The target was the bacterial DNA mimic protein DMP19 C-terminal domain-containing protein.

Target sequence: MEKMTNIIVSDLSFDSKDEYDIIRSNISFINLLLEEGADEELVYEDAFLSYYVDYYDSEYKNGDFSQYVYNSGWNTVINDMVAKGLAKIGATEHLAHFRKMVAVAESLPDEEMSTFLNSQYFGTNNLRDSLNDKGFYDIDEDIMLLNARWLRNHSNLRVLSIDEMFVEAERLLGKHIDRE

Starting minibinder: MIFRYLQMFAHALSIVLEEKGDELSEEVKRVLEKLKAAETFREVRKIMRENPEEAEILFRKIEELGFRVRTGE

This is the structural model for those sequences.
């Protein structure tokens, strides 16, 4: 695979009235590349920052910080990408909250974290509940809007038609993609 | 290979089963388990195309719970 050097989104997503669509289009392009066998290291970093910021925002909104911890597998590479992405989009209060929650999770003995990650997430789970913090919802910054605006104003944004996005993916991968 | 949104989707389906499983037919539950086992978004889309009524029911349940999920477009 060639090194991806741009954030790539569809013209439909760029022109959409739904602010989330540009984030969704970037995620779809990255997922297409990964499904077709791309190394994560070859994905453009800023595109991946938007990807992981939305992942964090979505996991938190679905099941709080404990769900982010559980589903991410508590991965330092992912944590670094989230922190860097929150900083890049200007979500400074959310970045402070994220760092606080990371510190809480890091204060746990490795054995307790390992047990949590290998246990059932649902039902009664005191560790899960101790990792949750509703203070997230008191923060006035809107992660989704900041992320979308950052993509729209990015100097390396490329807006392509859907057909052109598949051509670009095929070029980067060096192979044909069956569009079904 | 890491498909973060697949894990999020599978987790949401597990919650649907736990919270609303009594509302699901055996056919819908079978599709739910196929979707949870999918390893790619291509597999998810194929299962949804092959089982459109069941997929619609599952997405409505996810939406009723207020969850954000992504299935690859």
């Amino acid at each position: 695979m060639e090194k991806m050097t741009n954030i790539i989104v569809s013209d439909l997503s760029f022109d959409s009235k739904d602010e989330y669509d540009i984030i969704r289009s970037n995620i779809s392009f990255i997922n297409l590349l990964l499904e077709e066998g791309a190394d994560e290291e070859l994905v453009y970093e800023d595109a991946f920052l938007s990807y992981y910021v939305d992942y964090y925002d979505s996991e938190y909104k679905n099941g709080d910080f404990s769900q982010y911890v559980y589903n991410s597998g508590w991965n330092t590479v992912i944590n670094d990408m989230v922190a860097k992405g929150l900083a890049k989009i200007g979500a400074t209060e959310h970045l402070a909250h994220f760092r606080k929650m990371v510190a809480v999770a890091e204060s746990l003995p490795d054995e307790e974290m390992s047990t949590f990650l290998n246990s059932q997430y649902f039902g009664t789970n005191n560790l899960r509940d101790s990792l949750n913090d509703k203070g997230f919802y008191d923060i006035d910054e809107d992660i989704m809007l900041l992320n979308a605006r950052w993509l729209r104003n990015h100097s390396n944004l490329r807006v392509l038609s859907i057909d052109e996005m598949f051509v670009e993916a095929e070029r980067l991968l060096g192979k044909h993609i069956d569009r079904e | 290979m890491i498909f973060r949104y697949l894990q999020m989707f599978a987790h949401a389906l597990s919650i649907v089963l736990e919270e609303k499983g009594d509302e699901l037919s055996e056919e819908v539950k079978r599709v739910l388990e196929k979707l949870k086992a999918a390893e790619t978004f291509r597999e998810v889309r194929k299962i949804m195309r092959e089982n459109p009524e069941e997929a619609e029911i599952l997405f409505r349940k996810i939406e009723e719970l207020g969850f954000r999920v992504r299935t690859g477009e």

Every statement about binding here comes from evaluating predicted structures, so structures and outcomes alike were computed rather than measured.

## Variant 1: Arg70 to Tyr

Arg70, in a binder loop, lay against target Tyr20 and hydrogen-bonded to it, but also sat near the positive charge of target Arg24. With tyrosine there, predicted affinity rose sharply, and this variant became the running best. The ring rested on target Arg24, Ile27 and Ser28, with a hydrogen bond to Ser28. Trading charge repulsion for packing probably explained the gain.

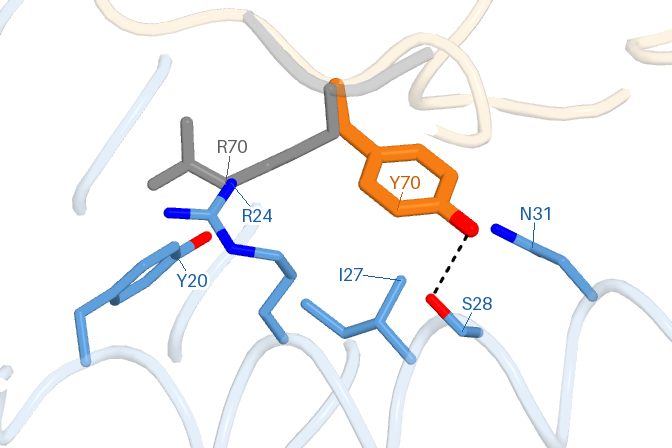
Arg70 to Tyr beside target Tyr20, Arg24, Ile27 and Ser28, with the old side chain gray, the new one orange and target residues blue. Dashes in these pictures mark polar contacts in a single prediction; the text follows the consensus of the predictions, so the two can differ.

## Variant 2: Phe3 to Asn and Gln7 to Arg

The binder's loop residue Phe3 packed against target Leu34 and Glu35, while Gln7, in the first helix, only grazed target Asn71. The pair of edits was predicted to strengthen binding, and both were carried forward. Asn3 hydrogen-bonded to target Asn31, and Arg7 lay along Asn71 and bonded to the backbone of the target's Tyr70. Either new hydrogen bond may have helped.

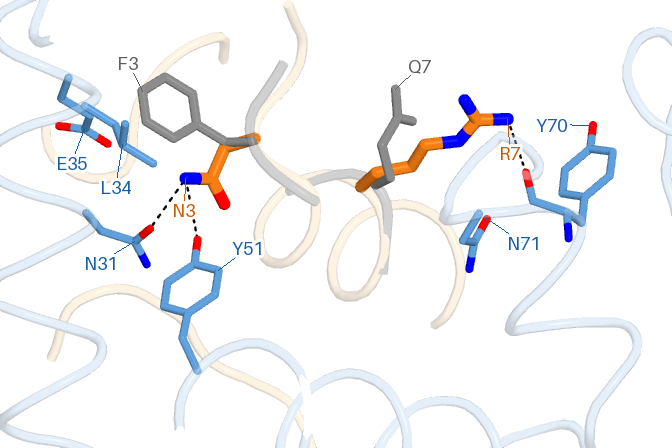
Phe3 to Asn and Gln7 to Arg, with target Asn31, Leu34, Glu35, Tyr70 and Asn71.

## Variant 3: Tyr5 to Val and Phe67 to Ser

Tyr5, in the binder's first helix, nestled among target Ile27, Tyr51 and Tyr55, hydrogen-bonding to Asp54 and to the backbones of both tyrosines. Binder Phe67, in a loop, touched target Asn62. Together the edits were predicted to be very damaging, and they were dropped. No reliable bound arrangement emerged. Removing two rings probably cost packing, though their separate effects were unknown.

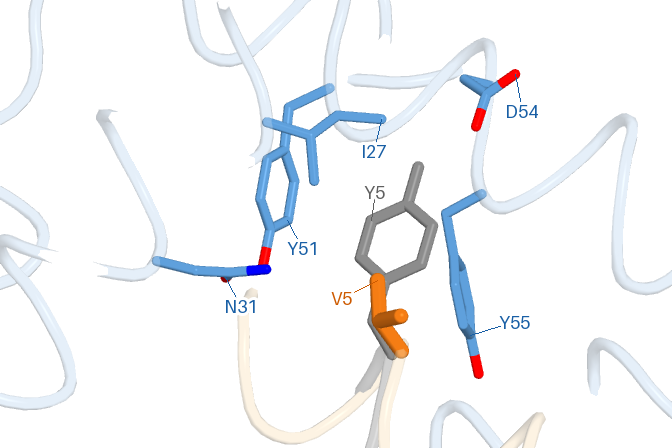
Tyr5 to Val, laid onto the earlier design's pose, with target Ile27, Tyr51, Asp54 and Tyr55.

## Variant 4: Tyr5 to Leu and Phe41 to Asp

Binder Tyr5 again gave up its ring beside target Tyr51 and Tyr55. Phe41, in the binder's third helix, had leaned on target Asn31 and Glu35, bonding to the latter through its backbone. Predicted affinity fell far below that of the running best, and the binder could not be placed with confidence. Leucine may have fitted the aromatic site poorly, and aspartate may have been repelled by Glu35.

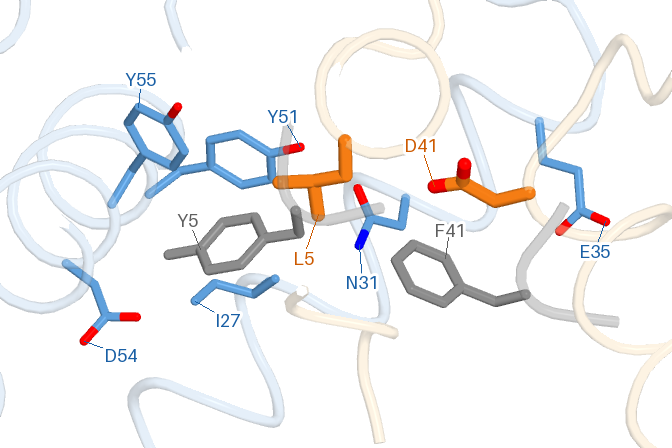
Tyr5 to Leu and Phe41 to Asp, with target Asn31, Glu35, Tyr51 and Tyr55.

## Variant 5: Met8 to Val

From the first helix, binder Met8 reached target Tyr55, Ser58 and Glu59. Valine was predicted to weaken binding greatly and was not kept. It still touched Tyr55 and Glu59 but missed Ser58, and binder Phe41 lost its packing too. A short, branched side chain probably could not match methionine's reach, and valine is also less suited to helices.

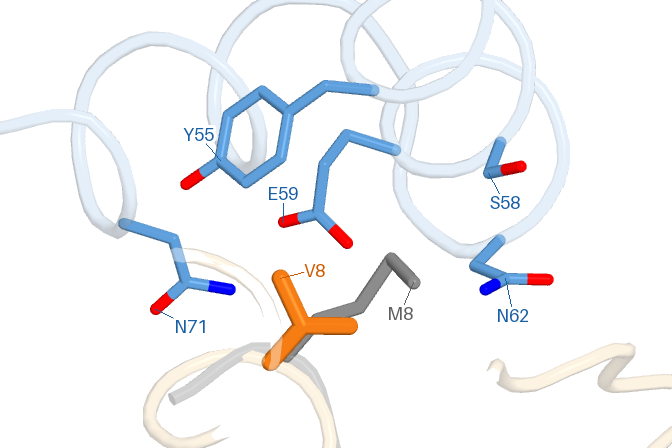
Met8 to Val, with target Tyr55, Ser58 and Glu59.

## Variant 6: Phe41 to Leu and Arg68 to Asn

Binder Phe41 rested on target Asn31 and Glu35. The binder's loop residue Arg68 formed salt bridges with target Asp54 and Asp57, close to the like charge of Lys61. The edits were predicted to be tolerated without gain, so the running best stood. Leu41 preserved the ring's contacts, while Asn68 lost both salt bridges but kept a backbone hydrogen bond to target Asn62. Relief from Lys61 may have offset the loss.

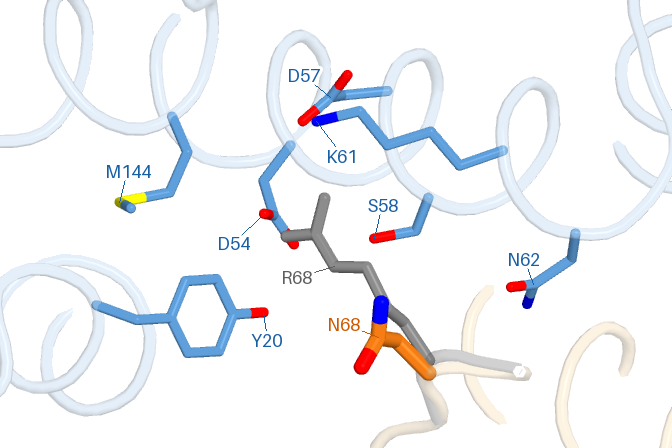
Arg68 to Asn, with target Asp54, Asp57, Lys61 and Asn62.

## Variant 7: Tyr70 to Gln and Glu73 to Asn

Binder Tyr70 covered target Arg24, Ile27 and Ser28, and the binder's last residue, Glu73, just brushed Ser28. Predicted affinity fell, and neither edit was retained. Gln70 hydrogen-bonded to target Tyr20 and touched Ile27, Asn73 bonded to Ser28, and binder Arg68 lost its salt bridges. The new polar contacts apparently did not make up for those lost, although neither edit was tested alone.

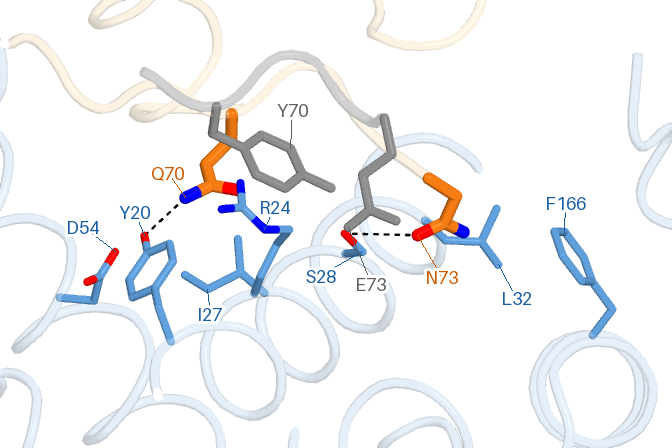
Tyr70 to Gln and Glu73 to Asn, with target Tyr20, Arg24, Ile27 and Ser28.

## Variant 8: Arg7 to Tyr

Binder Arg7 lay against target Asn71 and hydrogen-bonded to the backbone of target Tyr70. A large drop in predicted affinity ruled out the replacement. Tyr7 still touched Asn71, but the backbone bond disappeared, along with some contacts of binder Met8, Phe41 and Arg42. The site seemed to suit a long, flexible hydrogen-bond donor better than a rigid ring.

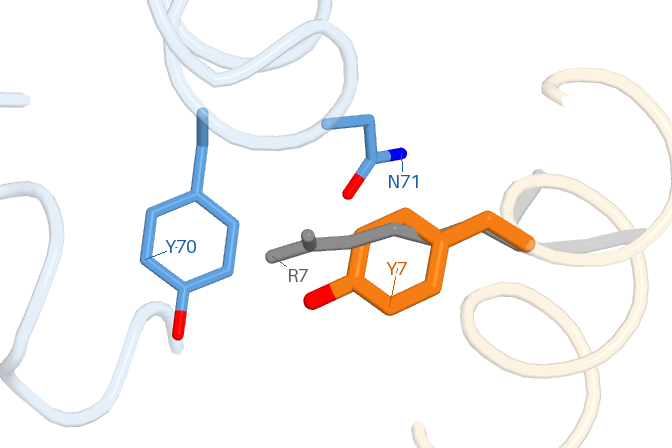
Arg7 to Tyr, with target Tyr70 and Asn71.

## Variant 9: Asn3 to Gly

Binder Asn3 held a hydrogen bond to target Asn31. Glycine was predicted to be highly damaging, so asparagine stayed. Gly3 made no lasting contact, binder Met1 settled against target Tyr52 and Ile78, and binder Phe41 lost its packing. Removing the side chain and loosening the backbone may have let this end of the binder shift.

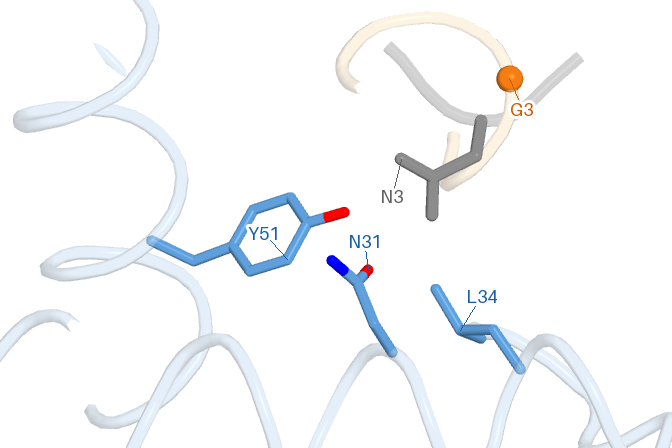
Asn3 to Gly, with target Asn31, Leu34 and Tyr51.

## Variant 10: Tyr5 to Glu and Phe41 to Leu

Binder Tyr5 sat among target Ile27, Tyr51, Asp54 and Tyr55, and binder Phe41 against target Asn31 and Glu35. This combination was predicted to weaken binding severely, gave no dependable complex and was discarded. Since Leu41 had been tolerated in variant 6, Glu5 was the likelier cause. It would have put a negative charge in a largely hydrophobic site next to Asp54.

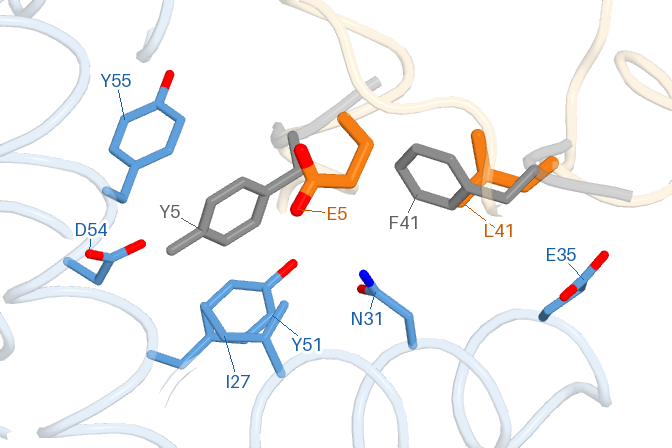
Tyr5 to Glu and Phe41 to Leu, with target Glu35, Tyr51, Asp54 and Tyr55.

## Variant 11: Phe41 to Glu

Here binder Phe41, which contacted target Asn31 and Glu35, was changed alone. Predicted affinity was about level, and the running best remained. Glu41 kept the backbone bond to Glu35 and gained a hydrogen bond to Asn31, perhaps balancing the repulsion between the two glutamates. A ring appeared unnecessary here, which also cast suspicion on Leu5 in variant 4.

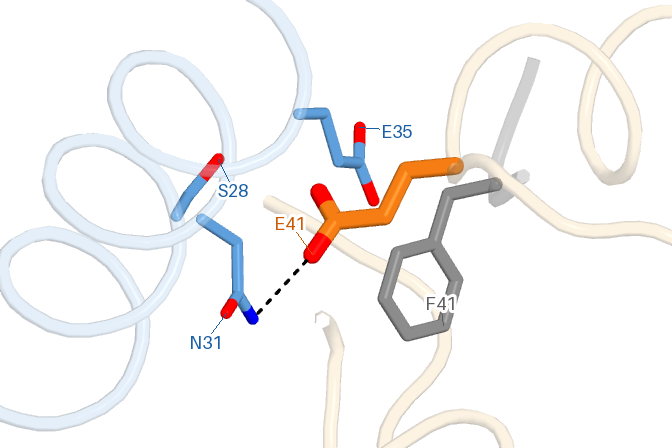
Phe41 to Glu, with target Ser28, Asn31 and Glu35.

## Variant 12: Ile15 to Met

Ile15, in the binder's first helix, packed against Phe122 in a target loop. Methionine was predicted to be tolerated but offered no clear advantage and was not adopted. It touched the same ring, suggesting that either hydrophobic side chain could serve.

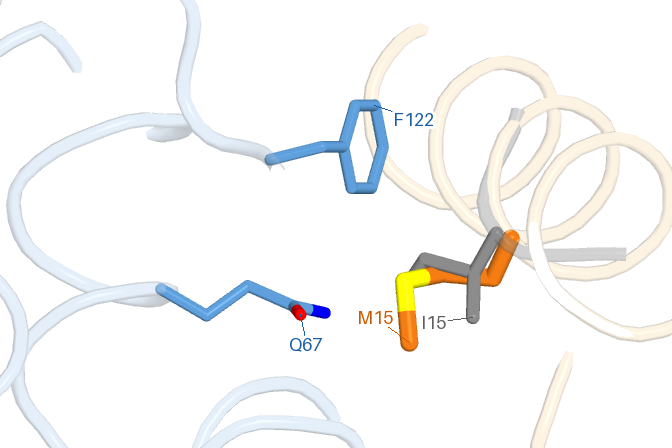
Ile15 to Met, with target Gln67 and Phe122.

## Variant 13: Arg42 to Ile and Phe67 to Trp

Arg42, in the binder's third helix, made a salt bridge with target Glu36 and a hydrogen bond to the backbone of Asp178. Binder Phe67 lay on target Asn62. Predicted affinity fell steeply, with no trustworthy placement of the binder, and both edits were rejected. Isoleucine could not supply arginine's polar contacts, and tryptophan may have been too bulky, so either could have been responsible.

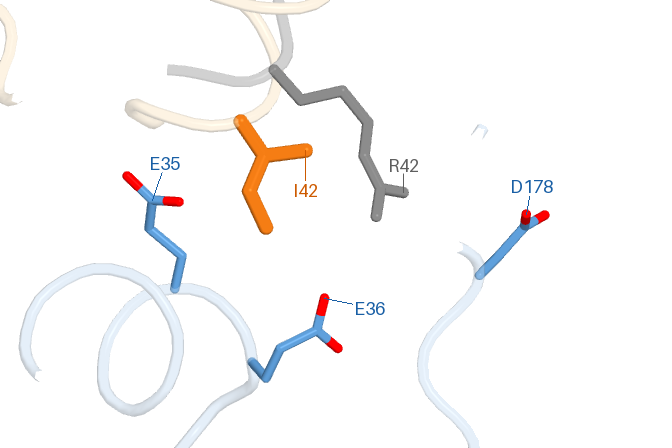
Arg42 to Ile, with target Glu35, Glu36 and Asp178.

## Variant 14: Tyr70 to His

Binder Tyr70 spanned target Arg24, Ile27 and Ser28, hydrogen-bonding to the serine. Histidine was predicted to weaken binding and was set aside. The smaller ring still met Arg24 and Ile27 but bonded to target Tyr20 instead of Ser28, and binder Arg68 lost its salt bridges. The resemblance to variant 7 suggested that tyrosine helped position the surrounding loop.

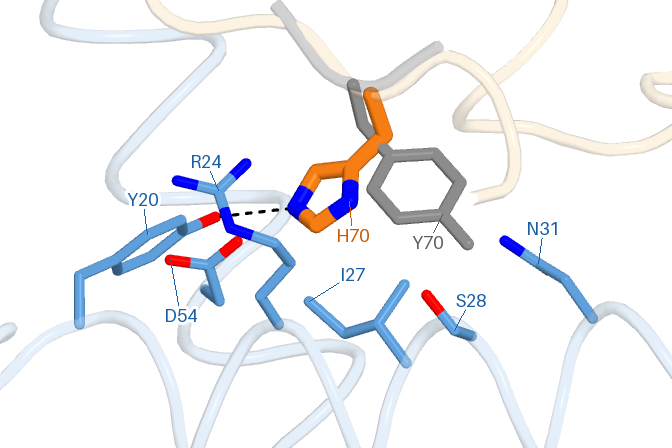
Tyr70 to His, with target Tyr20, Arg24, Ile27 and Ser28.

## Variant 15: Phe67 to Met

Binder Phe67 had target Asn62 as its only partner. The edit was predicted to be advantageous, giving a new running best. Met67 also packed against Asn62, while binder His11 gained a hydrogen bond to target Asn71 and binder Arg68 came against target Tyr20. A flexible side chain may have eased the fit, but the local contacts did not explain the gain.

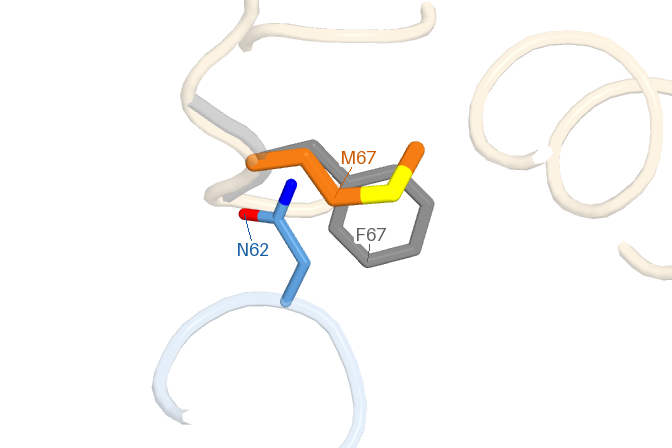
Phe67 to Met, with target Asn62.

## Variant 16: Tyr5 to Phe

Binder Tyr5 combined packing against target Ile27, Tyr51 and Tyr55 with hydrogen bonds to Asp54 and the nearby backbone. Removing its hydroxyl left predicted affinity essentially unchanged, and tyrosine was retained. Phe5 lost the hydrogen bonds but kept all the packing, which implied that the ring mattered most.

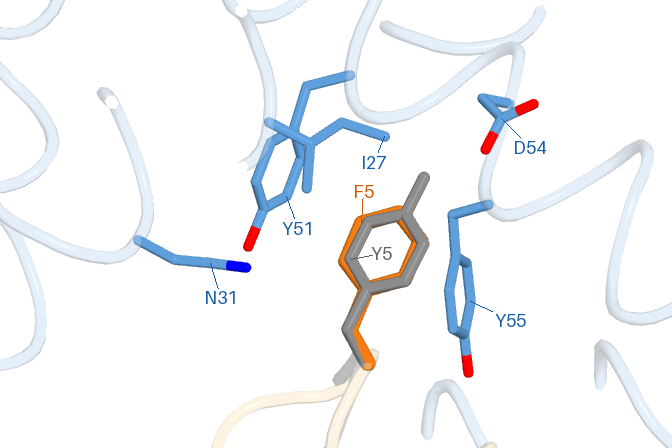
Tyr5 to Phe, with target Ile27, Tyr51, Asp54 and Tyr55.

## The design and its target

Variant 15 was the overall best, with a predicted affinity far above that of the start. It carried Phe3 to Asn, Gln7 to Arg, Phe67 to Met and Arg70 to Tyr.

Final sequence: MINRYLRMFAHALSIVLEEKGDELSEEVKRVLEKLKAAETFREVRKIMRENPEEAEILFRKIEELGMRVYTGE

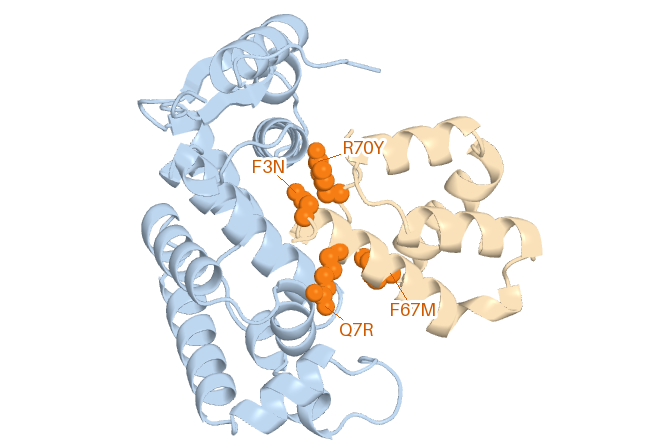
The final complex, with the target pale blue, the binder pale orange and side chains differing from the start as orange spheres.

In and around the binder's first helix, the predictions favored an aromatic ring at position 5, methionine's reach at 8, asparagine at 3 to meet target Asn31, and arginine at 7 to reach the target backbone. Near the binder's other end, they favored methionine over phenylalanine at 67, and tyrosine at 70 against target Arg24, Ile27 and Ser28. Binder Arg42 seemed worth keeping opposite target Glu36, although it was never changed alone. Binder positions 15, 41 and 68 were more permissive.

The predictions argued against glycine at binder position 3, tyrosine at 7, valine at 8, and arginine or histidine at 70. From paired edits only, they also disfavored glutamine at 70 and nonaromatic side chains at 5.